Designing a minibinder against a plasmid stabilization system protein

The target is a plasmid stabilization system protein from Planctomycetota, or possibly one domain of it.

Target sequence: MPRLRYSAASKEDLTEIARFIAKDKPDAARKWVAKLRQRCRLAAKHPDIGDDRSDLGERIRSTYVGSYIIFFRENDDTLEIVRILRGDLEYPFL

Starting binder sequence: EEEEVEVEVDVKDSKYPFMIYVADAEIEEKDGKLRVRARGEVEIKVRKDGVVLWFEDKDGDLPALVFIKDPKLAKKVKEGKGVITVKRRKR

Backbone model:
């Protein structure tokens, strides 16, 4: 399996998602983090999943988990998670 | 076999819930200490409102993510007050 790596920005993204949900629903926050983690692992195993988003940057691809969108990019021997954002927010610039 | 890391945080004065995601980690809260043990490494990030423990294994996976919402603890960590201990074990 290619090495998975979370960018500094995506670590902040995931932490903020978890903090936001956990304010009222700690169990839901844990479940969402688990779902997002699992999708990131899937992208590392199958980097060709999701949609081409080279409009946002070189080799950027995206995939969804519910209302969250994971932006990722494959480098040599790693799969980098670039951002994890709410899909219903303003269009992100990466 | 990959190394293990254990983080112990002094939480005796904390009165808030911890936000914890655990996939492959051992967690114990006892006698005012929160201990988290997982494979790989840990990154400790200080925020204004708390402390984040980001665990990451050699494959880049996330065995645990812990957020302790405590601004006083965050200040102590930023100031190097010795409220977090990190231990590593090789095999």
């Amino acid at each position: 399996m290619p090495r998975l790596r979370y960018s500094a920005a995506s670590k902040e993204d995931l932490t903020e998602i978890a903090r936001f949900i956990a304010k009222d629903k700690p169990d839901a926050a844990r479940k969402w983090v688990a779902k997002l983690r699992q999708r990131c692992r899937l992208a590392a195993k199958h980097p060709d999943i999701g949609d081409d988003r080279s409009d946002l940057g070189e080799r950027i691809r995206s995939t969804y988990v519910g209302s969250y969108i994971i932006f990722f990019r494959e480098n040599d021997d790693t799969l980098e998670i670039v951002r994890i954002l709410r899909g219903d927010l303003e269009y992100p610039f990466l | 076999e990959e190394e293990e890391v254990e983080v112990e945080v002094d939480v005796k004065d904390s009165k808030y819930p911890f936000m914890i995601y655990v996939a492959d980690a051992e967690i114990e809260e006892k006698d005012g200490k929160l201990r988290v043990r997982a494979r790989g490494e840990v990154e400790i990030k200080v925020r204004k409102d708390g402390v984040v423990l980001w665990f990451e294994d050699k494959d880049g996976d996330l065995p645990a993510l812990v957020f302790i919402k405590d601004p006083k603890l965050a200040k102590k960590v930023k100031e190097g007050k010795g409220v977090i201990t990190v231990k590593r074990r090789k095999r």

All structures and outcomes here come from computer prediction, with nothing measured in the lab.

The first design mutates the binder with E43R. E43 sits on the fifth strand and forms a salt bridge with target K11. The mutant ranks far worse than the start, which remains the working design. It cannot be placed reliably on the target, probably because arginine turns an attraction to the lysine into a repulsion.

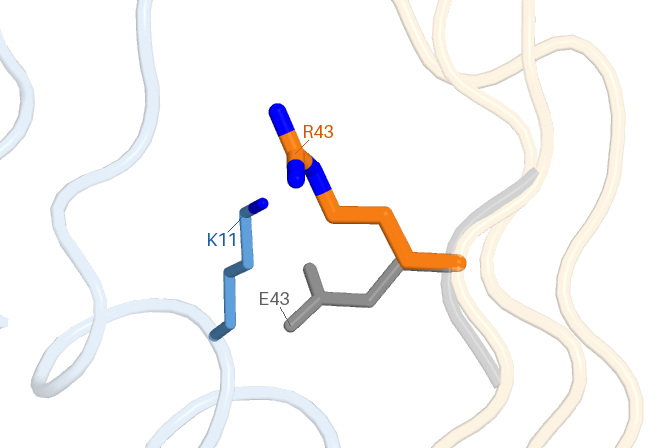
E43R is overlaid on the earlier pose near K11, with the old side chain gray, the new one orange and the target residue blue. Here and below, any dashes link polar atoms that lie close in one sampled model; the description keeps to bonds found in a majority of the models.

D61A changes a loop aspartate that lies against target R37 and R41 and forms salt bridges with both. This design is expected to be a much weaker binder and is set aside. Its pose is uncertain, but alanine has no charge to offer either arginine, so it likely gives up two electrostatic links at once.

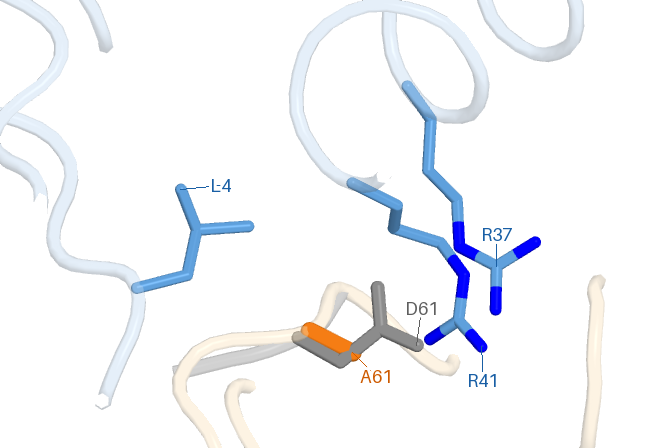
D61A is overlaid on the earlier pose with target L4, R37 and R41.

Next comes D59S/F67M. The loop residue D59 makes a backbone-to-backbone hydrogen bond with target L4, while F67, on the seventh strand, rests against target R19. The pair ranks worse and is dropped, with no dependable pose to inspect. Serine might alter the loop's shape, or methionine might cover the arginine less well than a flat ring does; the two effects cannot be separated.

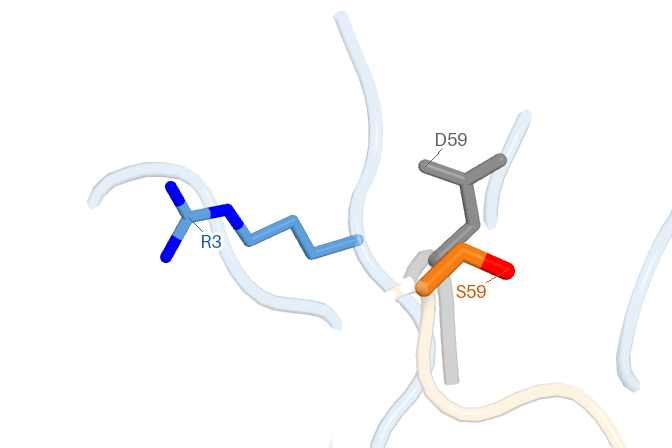
D59S is shown with target R3.

Y21F removes the hydroxyl from a second-strand tyrosine that contacts target V33 and A34. The design is predicted to bind far better and becomes the working design. F21 now lies against target A18, R19, A22, A29 and V33. Nearby, binder V22 comes to rest on target R37, and binder D24 forms a salt bridge with that arginine. The ring has probably settled into a largely nonpolar patch between two helical stretches, where a hydroxyl would be costly to bury.

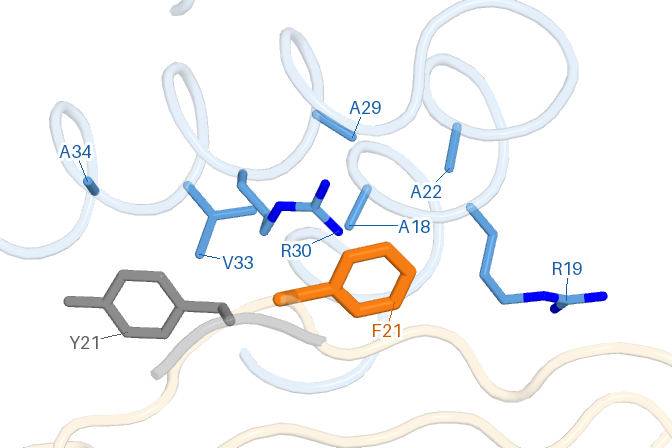
Y21F is shown among target A18, R19, A22, A29, R30, V33 and A34.

L65E puts an acid on the seventh strand, replacing a leucine that only grazes target T15. It ranks far worse than the working design and is discarded. No trustworthy pose emerges, and losing so light a contact hardly explains the drop. Perhaps the charge is shielded from water with no partner, or the leucine supports the binder's own fold.

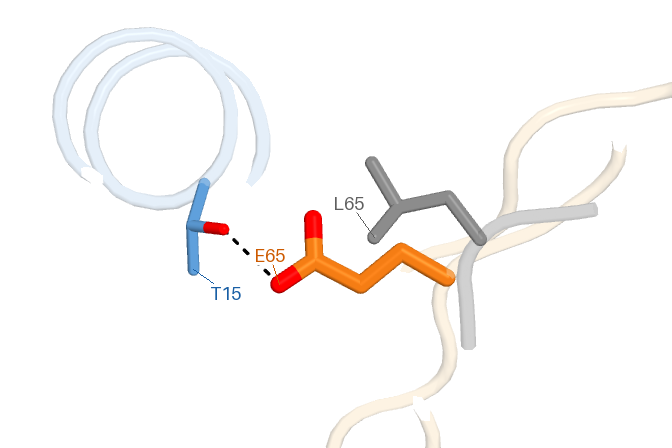
L65E is shown beside target T15.

D59H/G60M alters neighboring loop residues: D59, with its backbone bond to target L4, and G60, which brushes target L4 and Y6. The prediction is for a much weaker binder, so neither mutation is kept. The model finds no convincing placement. Glycine permits backbone angles that other residues resist, so the loop may have lost its shape, although the histidine could equally be responsible.

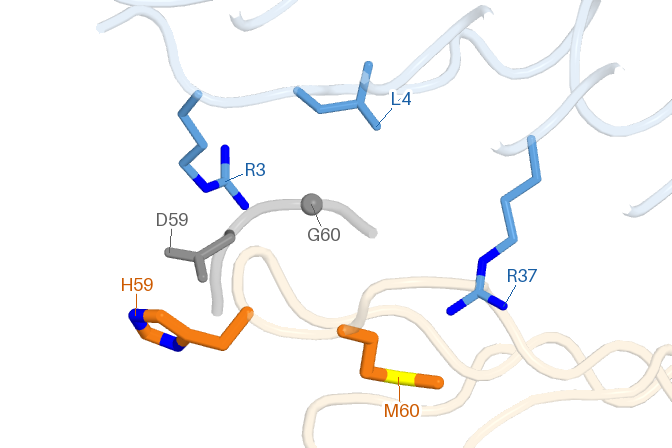
D59H/G60M is overlaid on the earlier pose with target R3, L4 and R37.

W54I replaces a sixth-strand tryptophan that lies across target Y6, K11 and L14. This design ranks worse and is not retained. Of those three partners, isoleucine keeps only K11. Binder L62 picks up target Y6, but F21 loses target V33 and D59 loses its bond to target L4. Binder R39 also moves away from the like-charged target R37. The smaller side chain apparently cannot span the site, and the rest of the interface shifts.

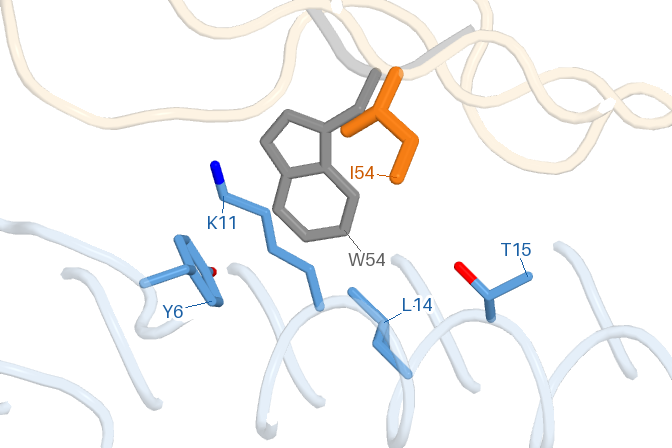
W54I is shown with target Y6, K11, L14 and T15.

P17E changes a second-strand proline that has no consistent contact with the target. The mutant is predicted to bind better, and the working design now carries P17E/Y21F. Glutamate makes no lasting contact either, so the contacts do not explain the gain. It may steady the strand by supplying the backbone NH that proline lacks, or add a distant attraction to the target's basic residues.

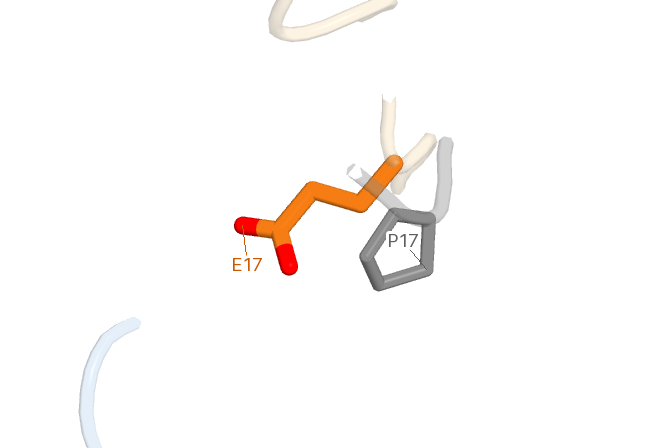
P17E is shown with no target residue close enough to be drawn.

F21Y/W54I changes two aromatic residues: F21, on the target patch around A18, A22 and V33, and W54, on target Y6, K11 and L14. The combination ranks far worse and is dropped. Its pose is unresolved. Each substitution has already fared worse than the residue it replaces, so both plausibly contribute, in unknown shares.

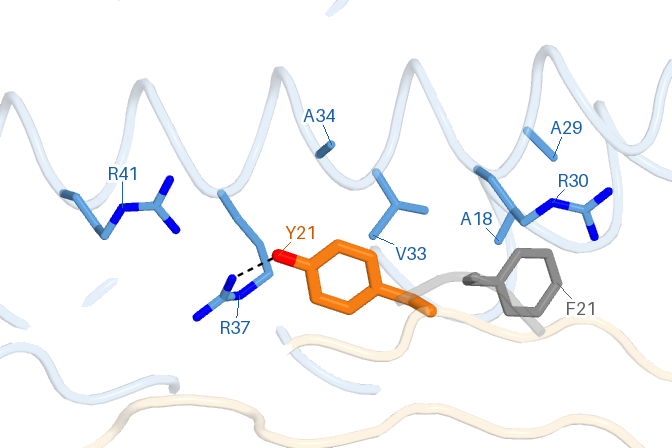
F21Y is shown with target A18, A29, R30, V33, A34, R37 and R41.

In E43K/E56L, both mutated glutamates form salt bridges with target K11, from the fifth and sixth strands. A much weaker binder is expected, and the working design stands. There is no reliable pose, but the lysine would lose both acidic partners and gain a positive neighbor. That fits the E43R result, though it does not establish what E56 contributes alone.

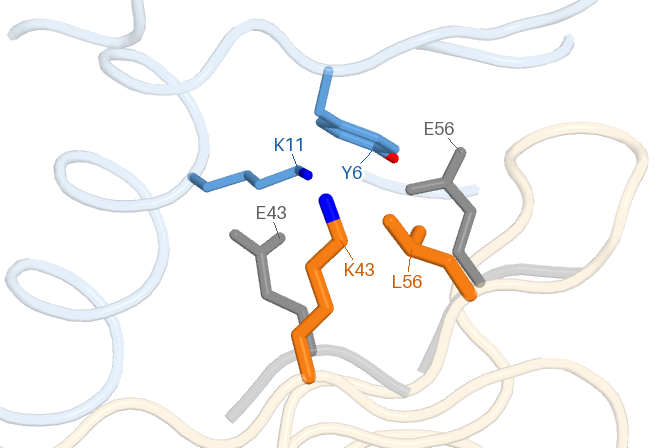
E43K/E56L is shown with target Y6 and K11.

E43Q exchanges the acid that pairs with target K11 for an amide of similar size. It ranks worse and is not carried forward. Q43 still hydrogen-bonds to K11, and binder M19 gains a contact with target A22. With the shape nearly preserved, the loss suggests that the negative charge itself matters and a neutral hydrogen bond only partly replaces it.

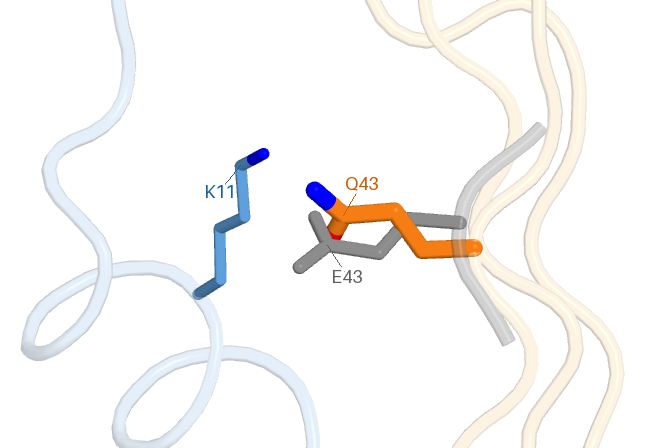
E43Q is shown next to target K11.

W54E/G60W replaces the tryptophan covering target Y6, K11 and L14, along with the loop glycine at the edge of target L4 and Y6. This design is predicted to bind far worse and is discarded. It has no settled pose. Glutamate might pair with K11 but would cover the tyrosine and leucine poorly, while tryptophan could crowd the loop. Either might account for the result.

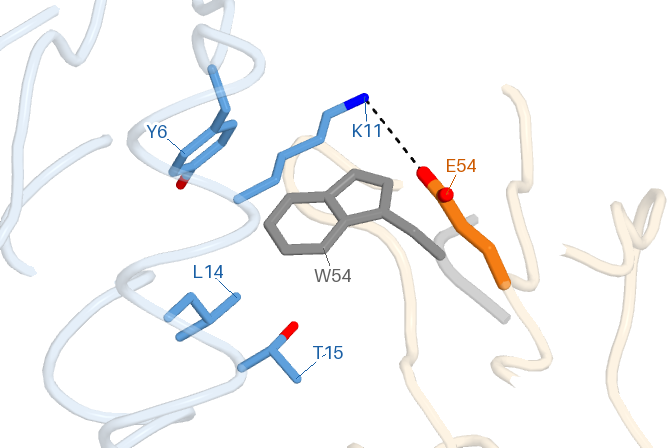
W54E is shown with target Y6, K11, L14 and T15.

D24Q/F67R alters the loop aspartate paired with target R37 and the phenylalanine lying on target R19. The design ranks far worse, leaving the working design unchanged. Its placement is uncertain. One mutation removes an acid beside an arginine and the other brings two arginines together, so both could be unfavorable, but neither is tested alone.

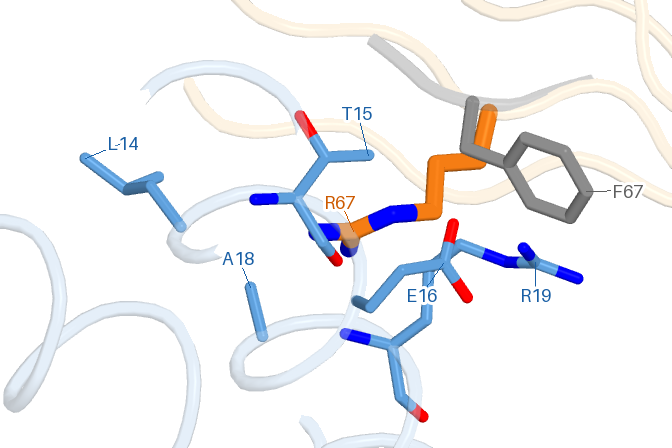
F67R is overlaid on the earlier pose with target L14, T15, E16, A18 and R19.

F21Y, now by itself, restores the hydroxyl to the ring contacting target A18, R19, A22, A29 and V33. It is expected to be a far weaker binder, and phenylalanine stays. Tyrosine holds on to A18, A29 and V33 but loses R19 and A22. The preference thus holds with E17 present too, supporting the idea that this patch accommodates a polar tip poorly.

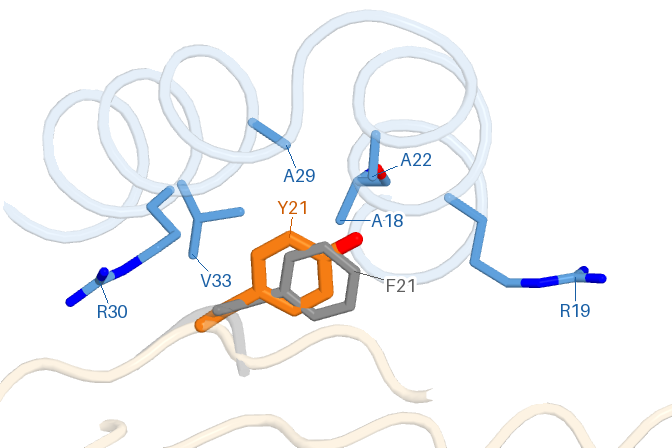
F21Y is shown among target A18, R19, A22, A29, R30 and V33.

E43G removes the side chain that forms a salt bridge with target K11. The mutant ranks far worse and is set aside. Glycine makes no consistent contact, and the binder also loses its D24 salt bridge to target R37 and its D59 bond to target L4. As with W54I, binder L62 meets target Y6 and binder R39 leaves target R37. E43 may help position the whole binder, though glycine could also loosen the strand.

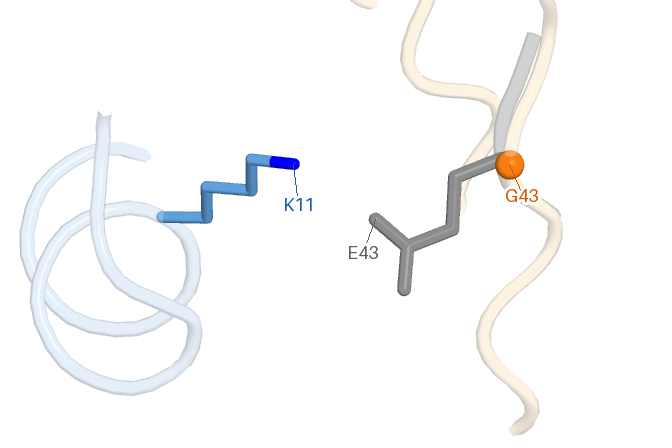
E43G is shown near target K11.

W54F/P71E changes the tryptophan on target Y6, K11 and L14, plus a helix proline with no regular target contact. The pair is predicted to bind worse and is not kept. F54 touches only K11, and E71 gains no steady partner. The resemblance to W54I suggests that even an aromatic ring needs tryptophan's reach here, although an effect of P71E cannot be excluded.

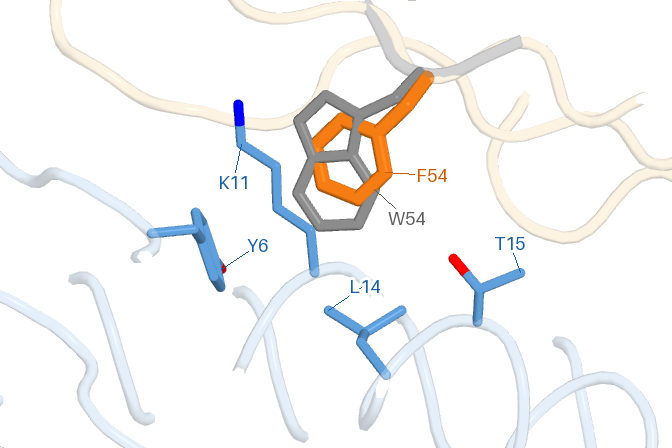
W54F is shown with target Y6, K11, L14 and T15.

F21W enlarges the ring that sits on target A18, R19, A22, A29 and V33. This design ranks worse, so F21 remains. Tryptophan keeps all those partners and adds target R30. Binder M19 gains target A22, while binder V22 loses target R37. A wider set of contacts need not mean a better fit: the extra bulk may displace the strand, or the ring's polar NH may suit the patch poorly.

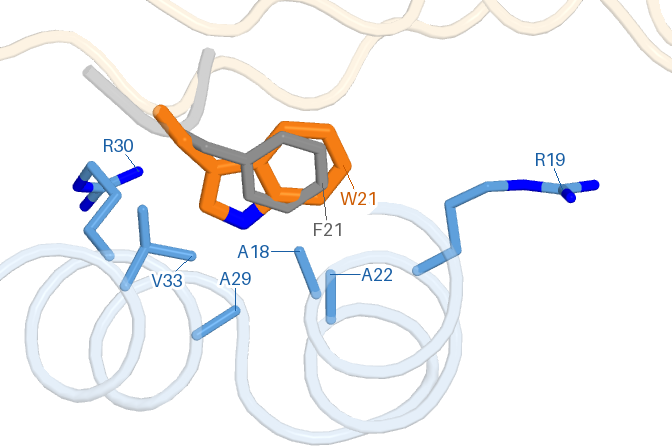
F21W is shown among target A18, R19, A22, A29, R30 and V33.

M19F/P63L changes a second-strand methionine that just reaches target A22 and a seventh-strand proline that skims target R37. The result is expected to be a stronger binder and becomes the working design. F19 lies against target A18, A22, A29, R30 and V33, while L63 makes no steady contact. F21 leaves target A18, R19 and A22 for A34 and R37, and binder A23 also meets R37. Two rings sharing the nonpolar surface is a plausible explanation, but replacing the proline may help its strand, so neither mutation can take sole credit.

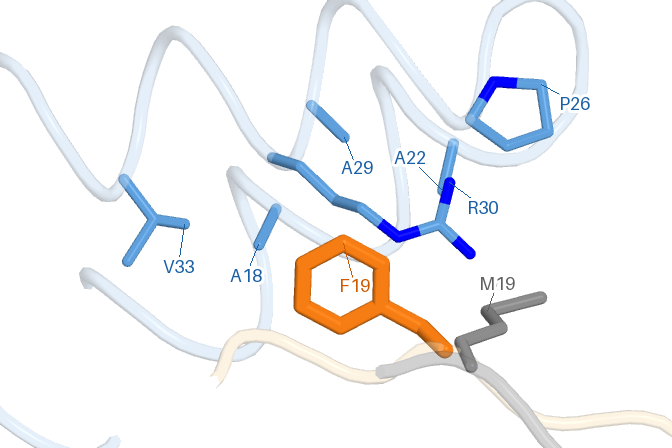
M19F is shown among target A18, A22, P26, A29, R30 and V33.

The best design overall carries P17E/M19F/Y21F/P63L. It ranks far better than the start, and its interface is predicted with confidence.

Final binder sequence: EEEEVEVEVDVKDSKYEFFIFVADAEIEEKDGKLRVRARGEVEIKVRKDGVVLWFEDKDGDLLALVFIKDPKLAKKVKEGKGVITVKRRKR

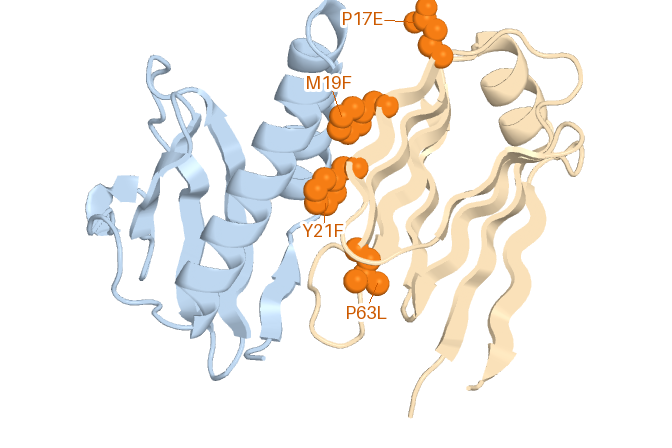
The final complex has the target in pale blue, the binder in pale orange and the side chains that differ from the start as orange spheres.

For this target, the predictions favor nonpolar rings supported by well-placed acids. Binder F19 and F21 cover the helical surface from target A18 and A22 to V33, A34 and R37, with the backbone of binder I20 hydrogen-bonded to target R30. Position 21 prefers phenylalanine to tyrosine or tryptophan, while the evidence for F19 comes only with L63. Position 54 favors tryptophan, which reaches target Y6, K11 and L14 together.

The favored acids are binder E43, which joins E56 at target K11, and binder D61, which pairs with target R37 and R41. Binder F67 on target R19 and the D59 and G60 loop beside target L4 seem worth keeping, though they were changed only in double mutants. Binder K45 and D49 form salt bridges with target E12 and R19, and binder V52 rests on target T15, but these positions are untested. Away from the contacts, position 17 favors glutamate over proline.

The predictions argue against neutralizing or reversing the charge at binder position 43, removing the acid at 61, shrinking the side chain at 54, adding a hydroxyl or bulk at 21, and placing an acid at 65.